# Mutating a minibinder against a bacterial MoaF-type domain

The target is a bacterial protein annotated as containing a molybdenum cofactor biosynthesis protein F N-terminal domain. The site combines β-strands, rich in aromatic and aliphatic side chains, with the neighboring loops.

Target sequence: MESDPVRGKTIRWTYEDGPMAGKSFEHSFRSDGTVTWRETGAEKTPKQPTNGERKTGKGQVDSQAKYEISPVNDEVYAVSYLSGSGYTLTSVLDFARGTVVSVASNEKELVVQRGTFEVAERVG

Starting binder, 68 residues: SLEREYATARFFGSDESIATLERYFDALRPEHRRELREILERMRDEGAGGYSDAAERFVRRVAEAERQ

Predicted starting complex, target first:
Amino acid sequence: MESDPVRGKTIRWTYEDGPMAGKSFEHSFRSDGTVTWRETGAEKTPKQPTNGERKTGKGQVDSQAKYEISPVNDEVYAVSYLSGSGYTLTSVLDFARGTVVSVASNEKELVVQRGTFEVAERVG
Amino acid sequence: SLEREYATARFFGSDESIATLERYFDALRPEHRRELREILERMRDEGAGGYSDAAERFVRRVAEAERQ
């Protein structure tokens, strides 16, 4: 068993620069090697749909992928996954400073965004 | 801003960002509409997951706009 500050944790981070400045995401890095993510914060909770076509289960889409993780040192970890949109999303989490640097890249662009993060209390 | 939502939809496939772009579709530049459509169609066609109802609505909205 490898102990690290990322596996089994939910990490919330907010970009402070780059094209997504102001956006916040929650990433849950499961012990089984999958990550899920969702946008958090700013907008109101969407109204529940009142139409009755929710229950099929088909077409329900989770934002999830397999992730890779590598320590840079005891305090800095690089995590990376492929989003469904075709971007490689790599984030370097510096636990000593509470900062994140993320790179979003695909065959056409390479974008760096910076922000801060915090670890949520637990991952169920 | 719409630029932020466009980046978010492209990089993360966020349903909330895609829904926002659909809501303000008329303000989204035509080249951005087409680029996002291409990304979403690839998600659908490759079966990788992440293609949501919001994505389907956006793709249909672009097709509808092009018929005009």

All structures and changes in binding here are computed predictions, with no measurement to confirm them. Each mutant is built on and compared with the working design, the best binder up to that point. Mutations are always in the binder, and the contact partners named are the target's.

## The first helix and its surroundings

The first mutant combines Arg42Asp and Gly49Ala. Arg42 grazes target Ser85, while Gly49 has no steady partner. The predicted effect is about neutral, so the starting binder stays. Asp42 makes no lasting contact and Ala49 only brushes target Gln64.

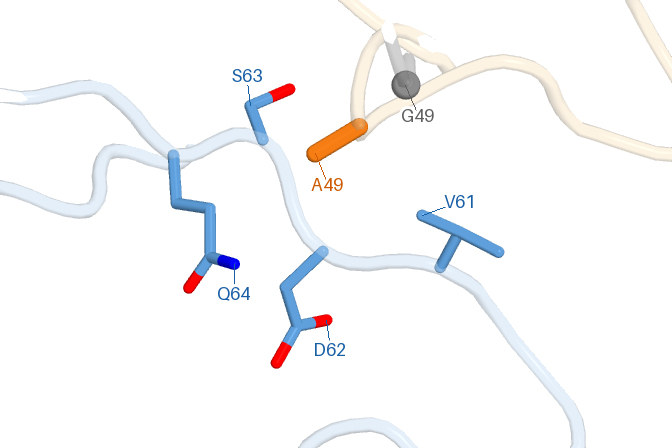
Gly49Ala near target Ser63 and Gln64, with the old side chain gray, the new one orange and target residues blue. Here and below, any dashes link polar atoms that lie close in one sampled model; the description keeps to bonds found in a majority of the models.

Phe11Val and Phe12Tyr alter adjacent rings in the first helix. Phe11 lies against target Pro19, Met20, Tyr87, Ala104 and Val111, and Phe12 against Tyr15, Met20, Phe25, Trp37 and Leu89. This mutant scores below the working design. Tyr12 keeps its partners and adds a hydrogen bond to target Tyr15. Val11 gains Leu89 but loses Pro19 and Val111, so it may fill the ring's space poorly.

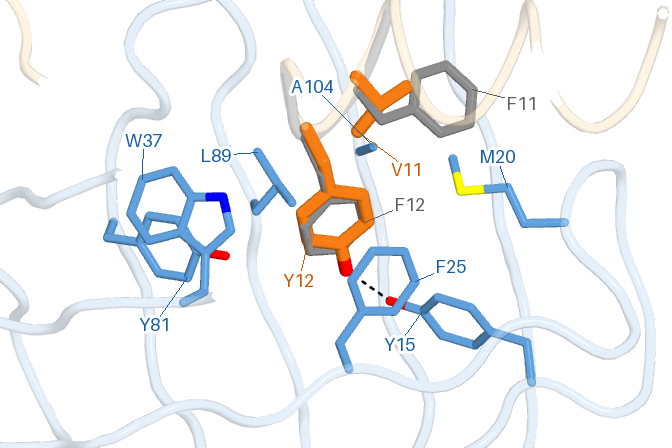
Phe11Val and Phe12Tyr among target Tyr15, Met20, Trp37 and Leu89.

Phe11Leu replaces the same ring, alongside Tyr51Glu at a loop residue that skims target Gly59 and Val61. The predicted effect is strongly negative. No reliable binding arrangement emerges, so neither mutation can be singled out.

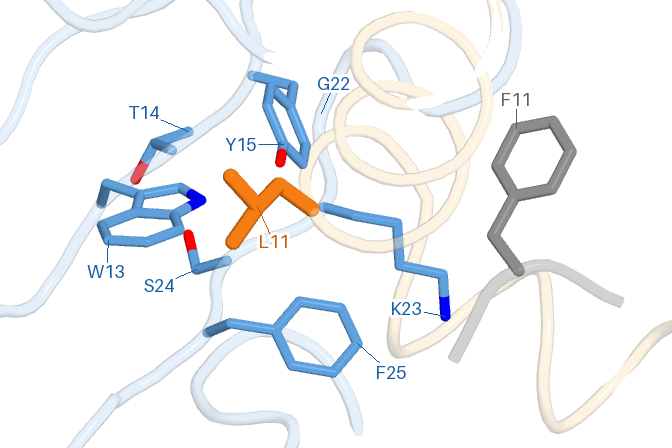
Phe11Leu, laid onto the earlier design's pose, with target Trp13, Tyr15 and Phe25.

Phe12Tyr returns with Glu16Ile, which replaces an acid in the second helix close to target Glu39. The pair comes out ahead in the prediction and becomes the working design. Tyr12 again bonds to target Tyr15, and Ile16 rests against Glu39 and Ala42. The extra hydrogen bond and the removal of a like charge could both help. This also points to valine as the earlier liability.

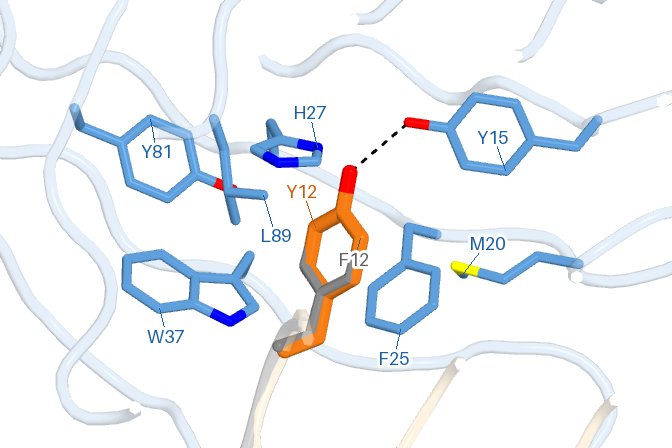
Phe12Tyr surrounded by target Tyr15, Phe25, Trp37 and Leu89.

Next, Phe11Ile changes the ring beside target Tyr87, and Ser17His changes a hydrogen-bond partner of target Glu39. The mutant falls behind in the prediction. His17 preserves that bond, but Ile11 misses target Pro19, and Tyr12 stops packing against Tyr15. A branched side chain may seat the helix less well than a flat ring.

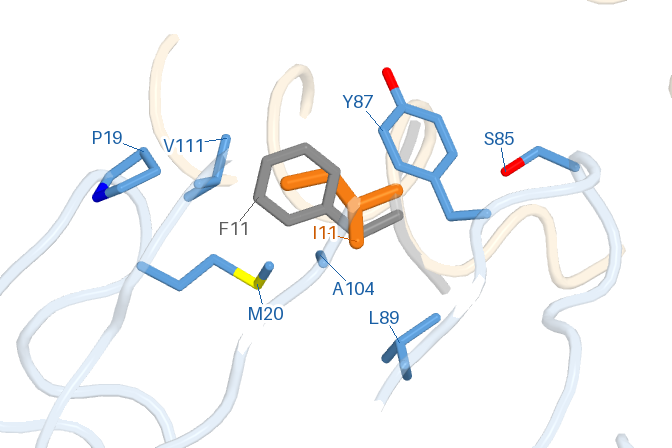
Phe11Ile with target Pro19, Met20, Tyr87 and Val111.

## The polar edge and the central pocket

Glu5Lys and Ser17Val act on a polar edge, where Glu5 forms a salt bridge with target Lys23 and Ser17 bonds to target Glu39. The result scores far below the working design, with no dependable pose. Plausibly, lysine repels Lys23, and valine has no hydroxyl to offer Glu39.

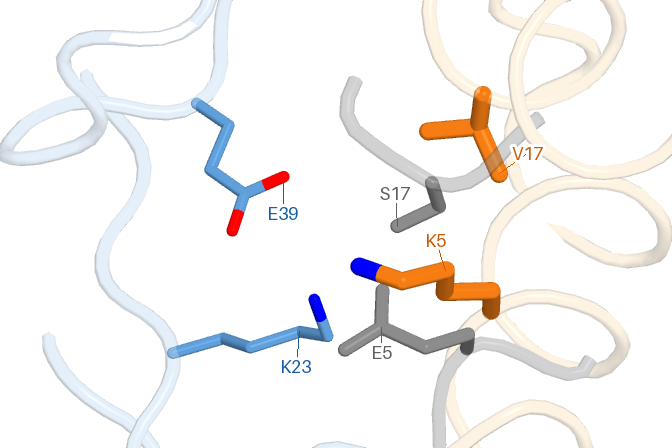
Glu5Lys and Ser17Val with target Lys23 and Glu39.

Thr8Ser trims a residue touching target Met20, Lys23 and Phe25. It comes with Phe25Leu, at the binder's own Phe25, which has no steady target contact. The predicted effect is positive, and both mutations carry forward. Ser8 keeps Met20 and gains a hydrogen bond to target Glu39, while Glu5 now packs against Lys23. That rearrangement may explain the gain, although Leu25, still off the interface, could act through the fold.

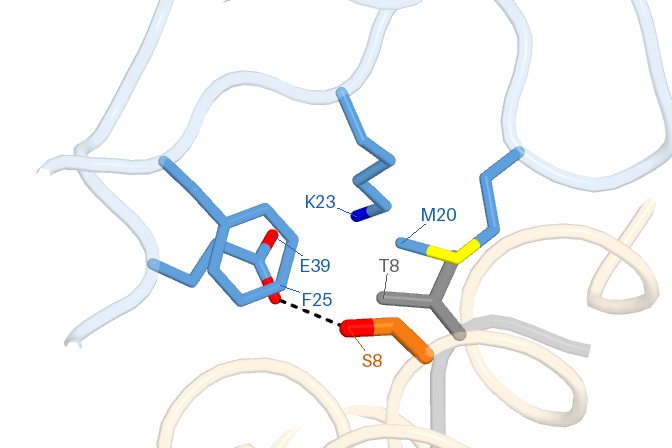
Thr8Ser beside target Met20, Lys23, Phe25 and Glu39.

Phe11Leu is now paired with Ser14Lys. Phe11 occupies its hydrophobic patch, and Ser14, in the loop after the first helix, bonds to target Glu39. This mutant lands far behind in the prediction and has no trustworthy pose. Lysine might seem to suit Glu39, but any attraction fails to rescue this combination.

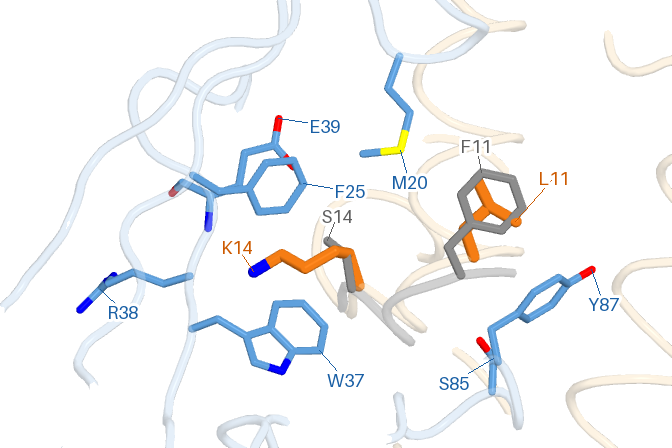
Phe11Leu and Ser14Lys with target Met20, Glu39 and Tyr87.

Phe11Lys and Ser17Pro remove the ring against target Ala104 and a hydroxyl bonded to target Glu39. The predicted effect is heavily negative, and the binder's placement is uncertain. Burying a charge among nonpolar residues is usually costly, and proline may distort the second helix.

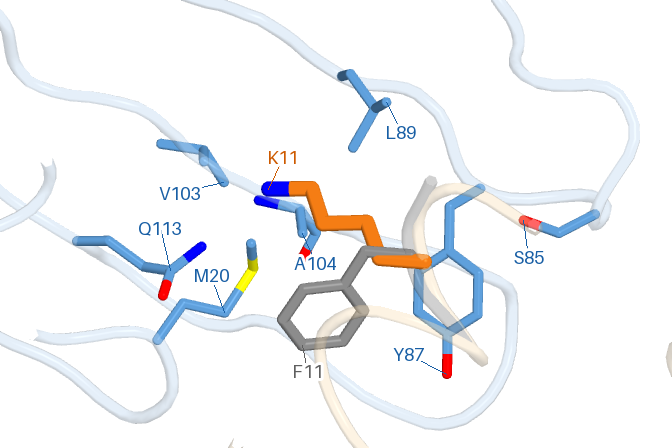
Phe11Lys, laid onto the earlier design's pose, near target Met20, Tyr87 and Ala104.

Ser8Tyr and Ser17Tyr enlarge two serines that both bond to target Glu39. The mutant scores far lower, without a convincing complex. Tyrosine retains a hydroxyl but holds it much farther from the backbone, so the rings probably crowd this edge.

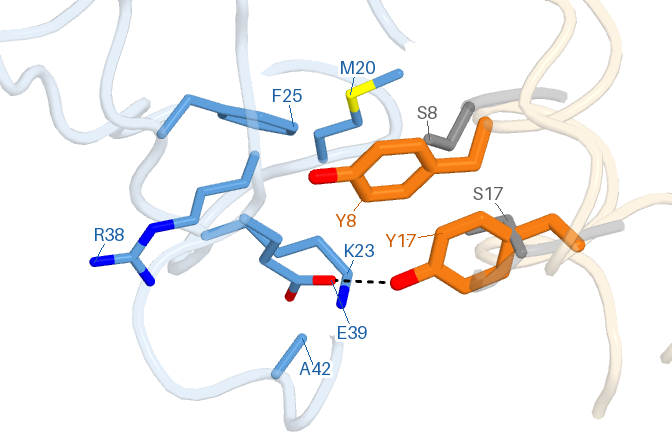
Ser8Tyr and Ser17Tyr around target Met20, Lys23 and Glu39.

## The outer loops and the aromatic center

Arg29Pro and Gly49Ile both fall in binder loops. Arg29 has no steady partner, and Gly49 now just skims target Gly84. The mutant scores above the working design and replaces it. Ile49 packs against target Gln64, which alanine only brushed, suggesting that the longer side chain helps. Pro29 stays clear of the target but might stiffen its loop, so the credit is uncertain.

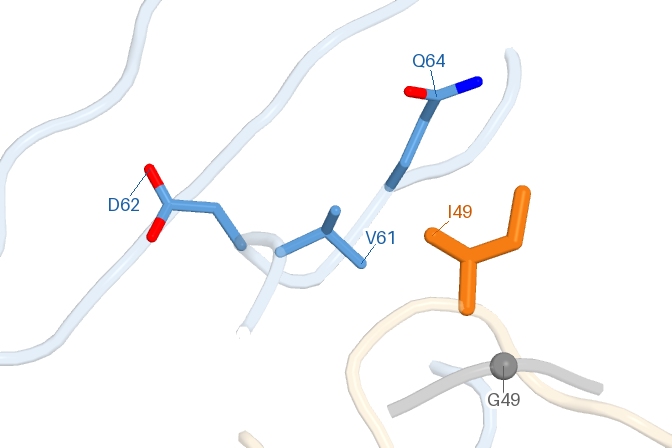
Gly49Ile beside target Val61, Asp62 and Gln64.

Tyr12Leu removes the ring bonded to target Tyr15, while Arg33Tyr changes a third-helix residue away from the interface. The prediction puts this mutant far behind. Leu12 keeps most hydrophobic neighbors and adds target Tyr81, but loses Tyr15 entirely; Tyr33 finds no partner. The pocket seems to favor a large aromatic side chain over hydrophobicity alone.

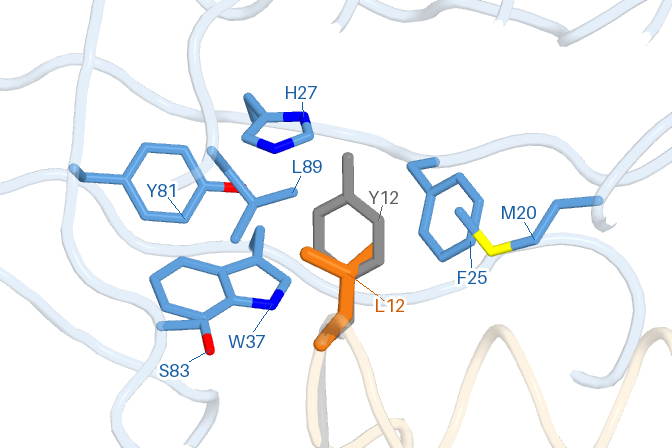
Tyr12Leu among target Phe25, Trp37, Tyr81 and Leu89.

Ser14Glu comes with Met43Ile. Ser14 now touches target Phe25 as well as Glu39, and Met43 lies on target Gly84 and Ser85. The predicted effect is sharply negative, with no settled pose. Glu14 would put an acid beside an acid, and the shorter isoleucine may not reach the target loop.

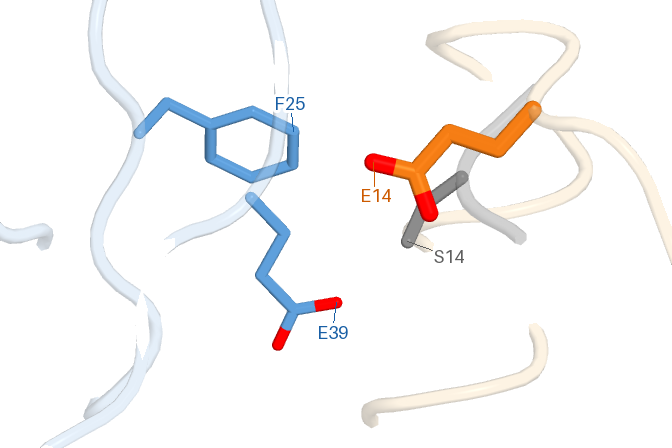
Ser14Glu next to target Phe25 and Glu39.

## The rim around the first helix

Glu5Ala removes the salt-bridge partner of target Lys23, and Glu22Leu changes a residue with no steady contact. Together they score far below the working design. Ala5 hardly reaches Lys23, and Leu22 remains off the target. New backbone hydrogen bonds to target Asp62 and Ser63 do not compensate. As with Glu5Lys, losing the charge pair is a likely cause.

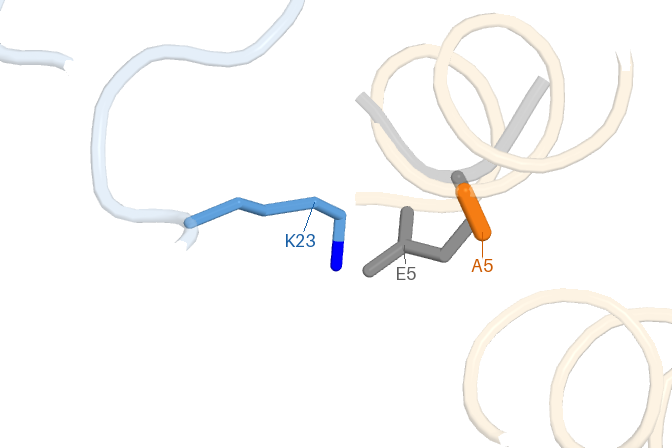
Glu5Ala opposite target Lys23.

Phe11Tyr adds a hydroxyl to the ring against target Met20, Tyr87, Ala104 and Val111, and Ala19Glu alters a noncontacting position. The mutant scores roughly level and is not kept. Tyr11 loses Val111 but holds the other partners, including backbone hydrogen bonds to target Ser83 and Ser85; Glu19 makes no steady contact. Beside the aliphatic and lysine variants, this suggests that the ring is what matters.

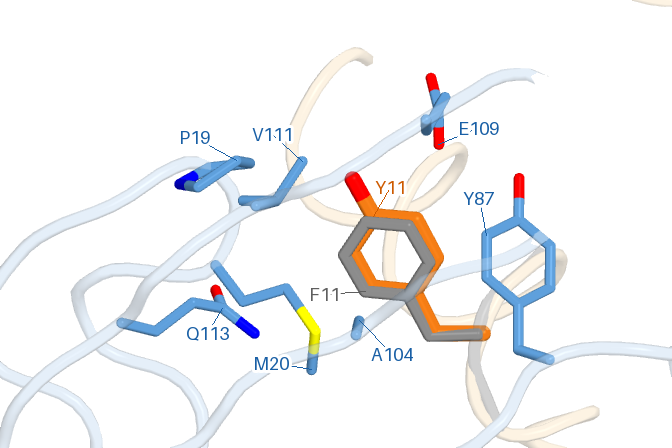
Phe11Tyr with target Met20, Tyr87, Ala104 and Val111.

Ala7Phe and Arg10Tyr introduce rings along the first helix. Ala7 touches target Pro19 and Met20, while Arg10 bonds to Ser85 and Tyr87 and forms a salt bridge with Glu109. The pair comes out far behind in the prediction. Phe7 keeps alanine's partners, but Tyr10 trades arginine's bonds for one to target Asn106, and Phe11 loses its bond to Ser83. The lost arginine network, added bulk or both may unseat the helix.

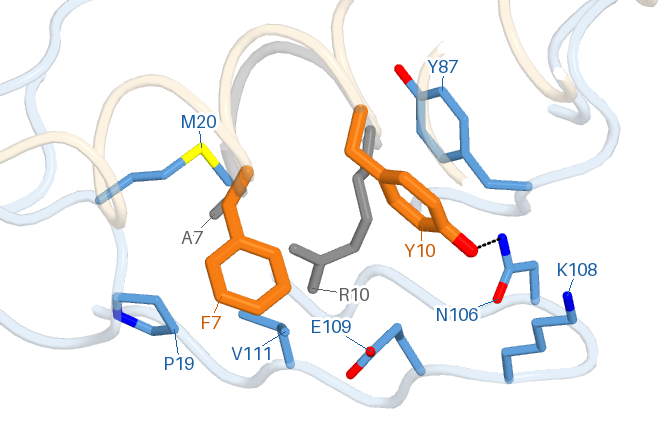
Ala7Phe and Arg10Tyr with target Pro19, Tyr87, Asn106 and Glu109.

## The loop after the first helix

Tyr12His and Ser14Gln change the ring against target Trp37 and the serine against target Phe25 and Glu39. The predicted effect is strongly negative, and no pose is credible. Histidine may be too small and polar for the pocket, or glutamine too long for the loop.

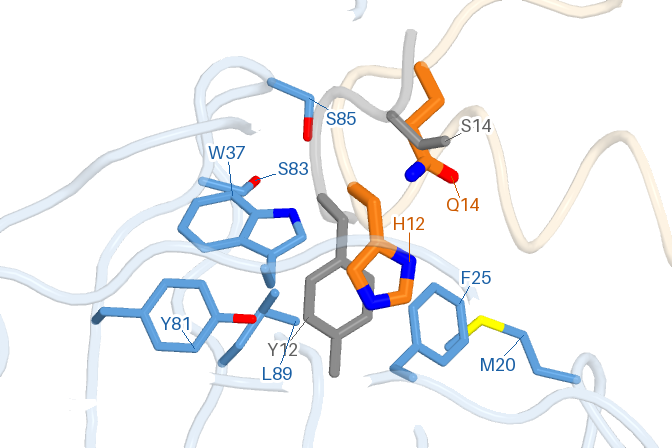
Tyr12His and Ser14Gln with target Met20, Phe25 and Trp37.

Ser14Asp replaces that same partner of target Glu39, together with Glu22Gln at a position without steady contacts. This mutant scores far below the working design and cannot be placed reliably. Since Glu22 is off the interface, an acid facing Glu39 is the likelier problem.

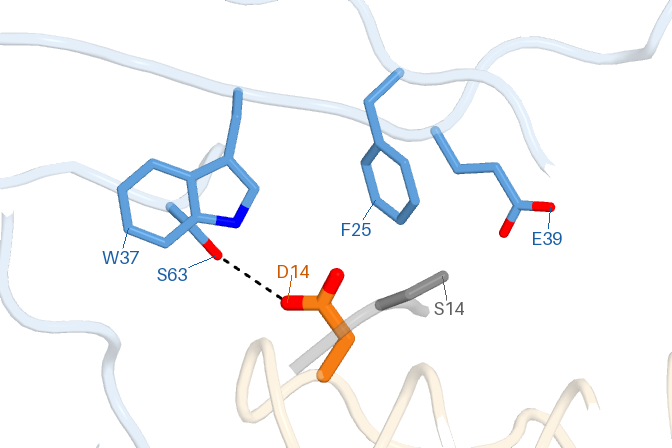
Ser14Asp near target Phe25, Trp37 and Glu39.

Ser14Phe swaps the Glu39-bonding hydroxyl for a ring, and Gly50Leu enlarges a residue skimming target Val61, Asp62 and Ser63. The mutant trails far behind in the prediction, again without a dependable pose. Either could cause crowding. Basic, acidic, amide and aromatic replacements of Ser14 all fare poorly, suggesting a tight spot suited to serine, though each came with a second mutation.

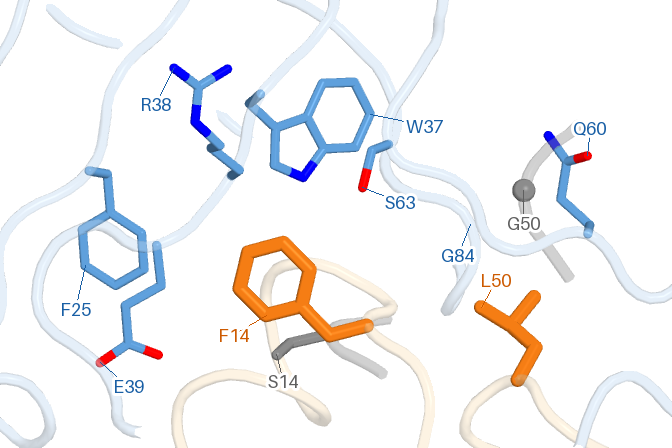
Ser14Phe and Gly50Leu with target Phe25, Glu39, Gln60 and Ser63.

## What this target wants

The best design carries Thr8Ser, Phe12Tyr, Glu16Ile, Phe25Leu, Arg29Pro and Gly49Ile. It scores far above the starting binder, and its interface is predicted with confidence.

Final sequence: SLEREYASARFYGSDISIATLERYLDALPPEHRRELREILERMRDEGAIGYSDAAERFVRRVAEAERQ

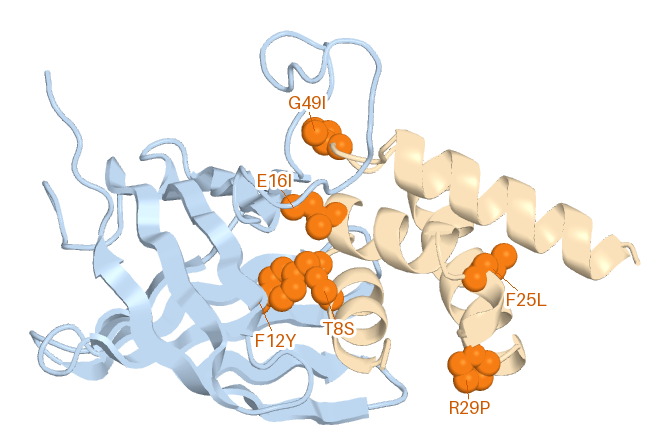
The final complex, with the target pale blue, the binder pale orange and side chains that differ from the start as orange spheres.

The predictions favor two aromatic anchors on the binder's first helix: phenylalanine or tyrosine at 11, against target Met20, Tyr87 and Ala104, and tyrosine at 12, packed by target Phe25 and Trp37 and bonded to Tyr15. On the flanks, they favor keeping Glu5 opposite target Lys23 and Arg10 opposite target Glu109.

Around target Glu39, the preference is for small hydroxyl side chains at binder positions 8, 14 and 17, with isoleucine at 16. Farther out, binder Ile39 and Met43 cover target Ser85, and isoleucine at 49 reaches target Gln64.

Because the mutations came in pairs, these individual preferences are inferences. The predictions argue against aliphatic or charged replacements for the anchors, giving up either salt bridge, and placing acids or bulky rings beside target Glu39.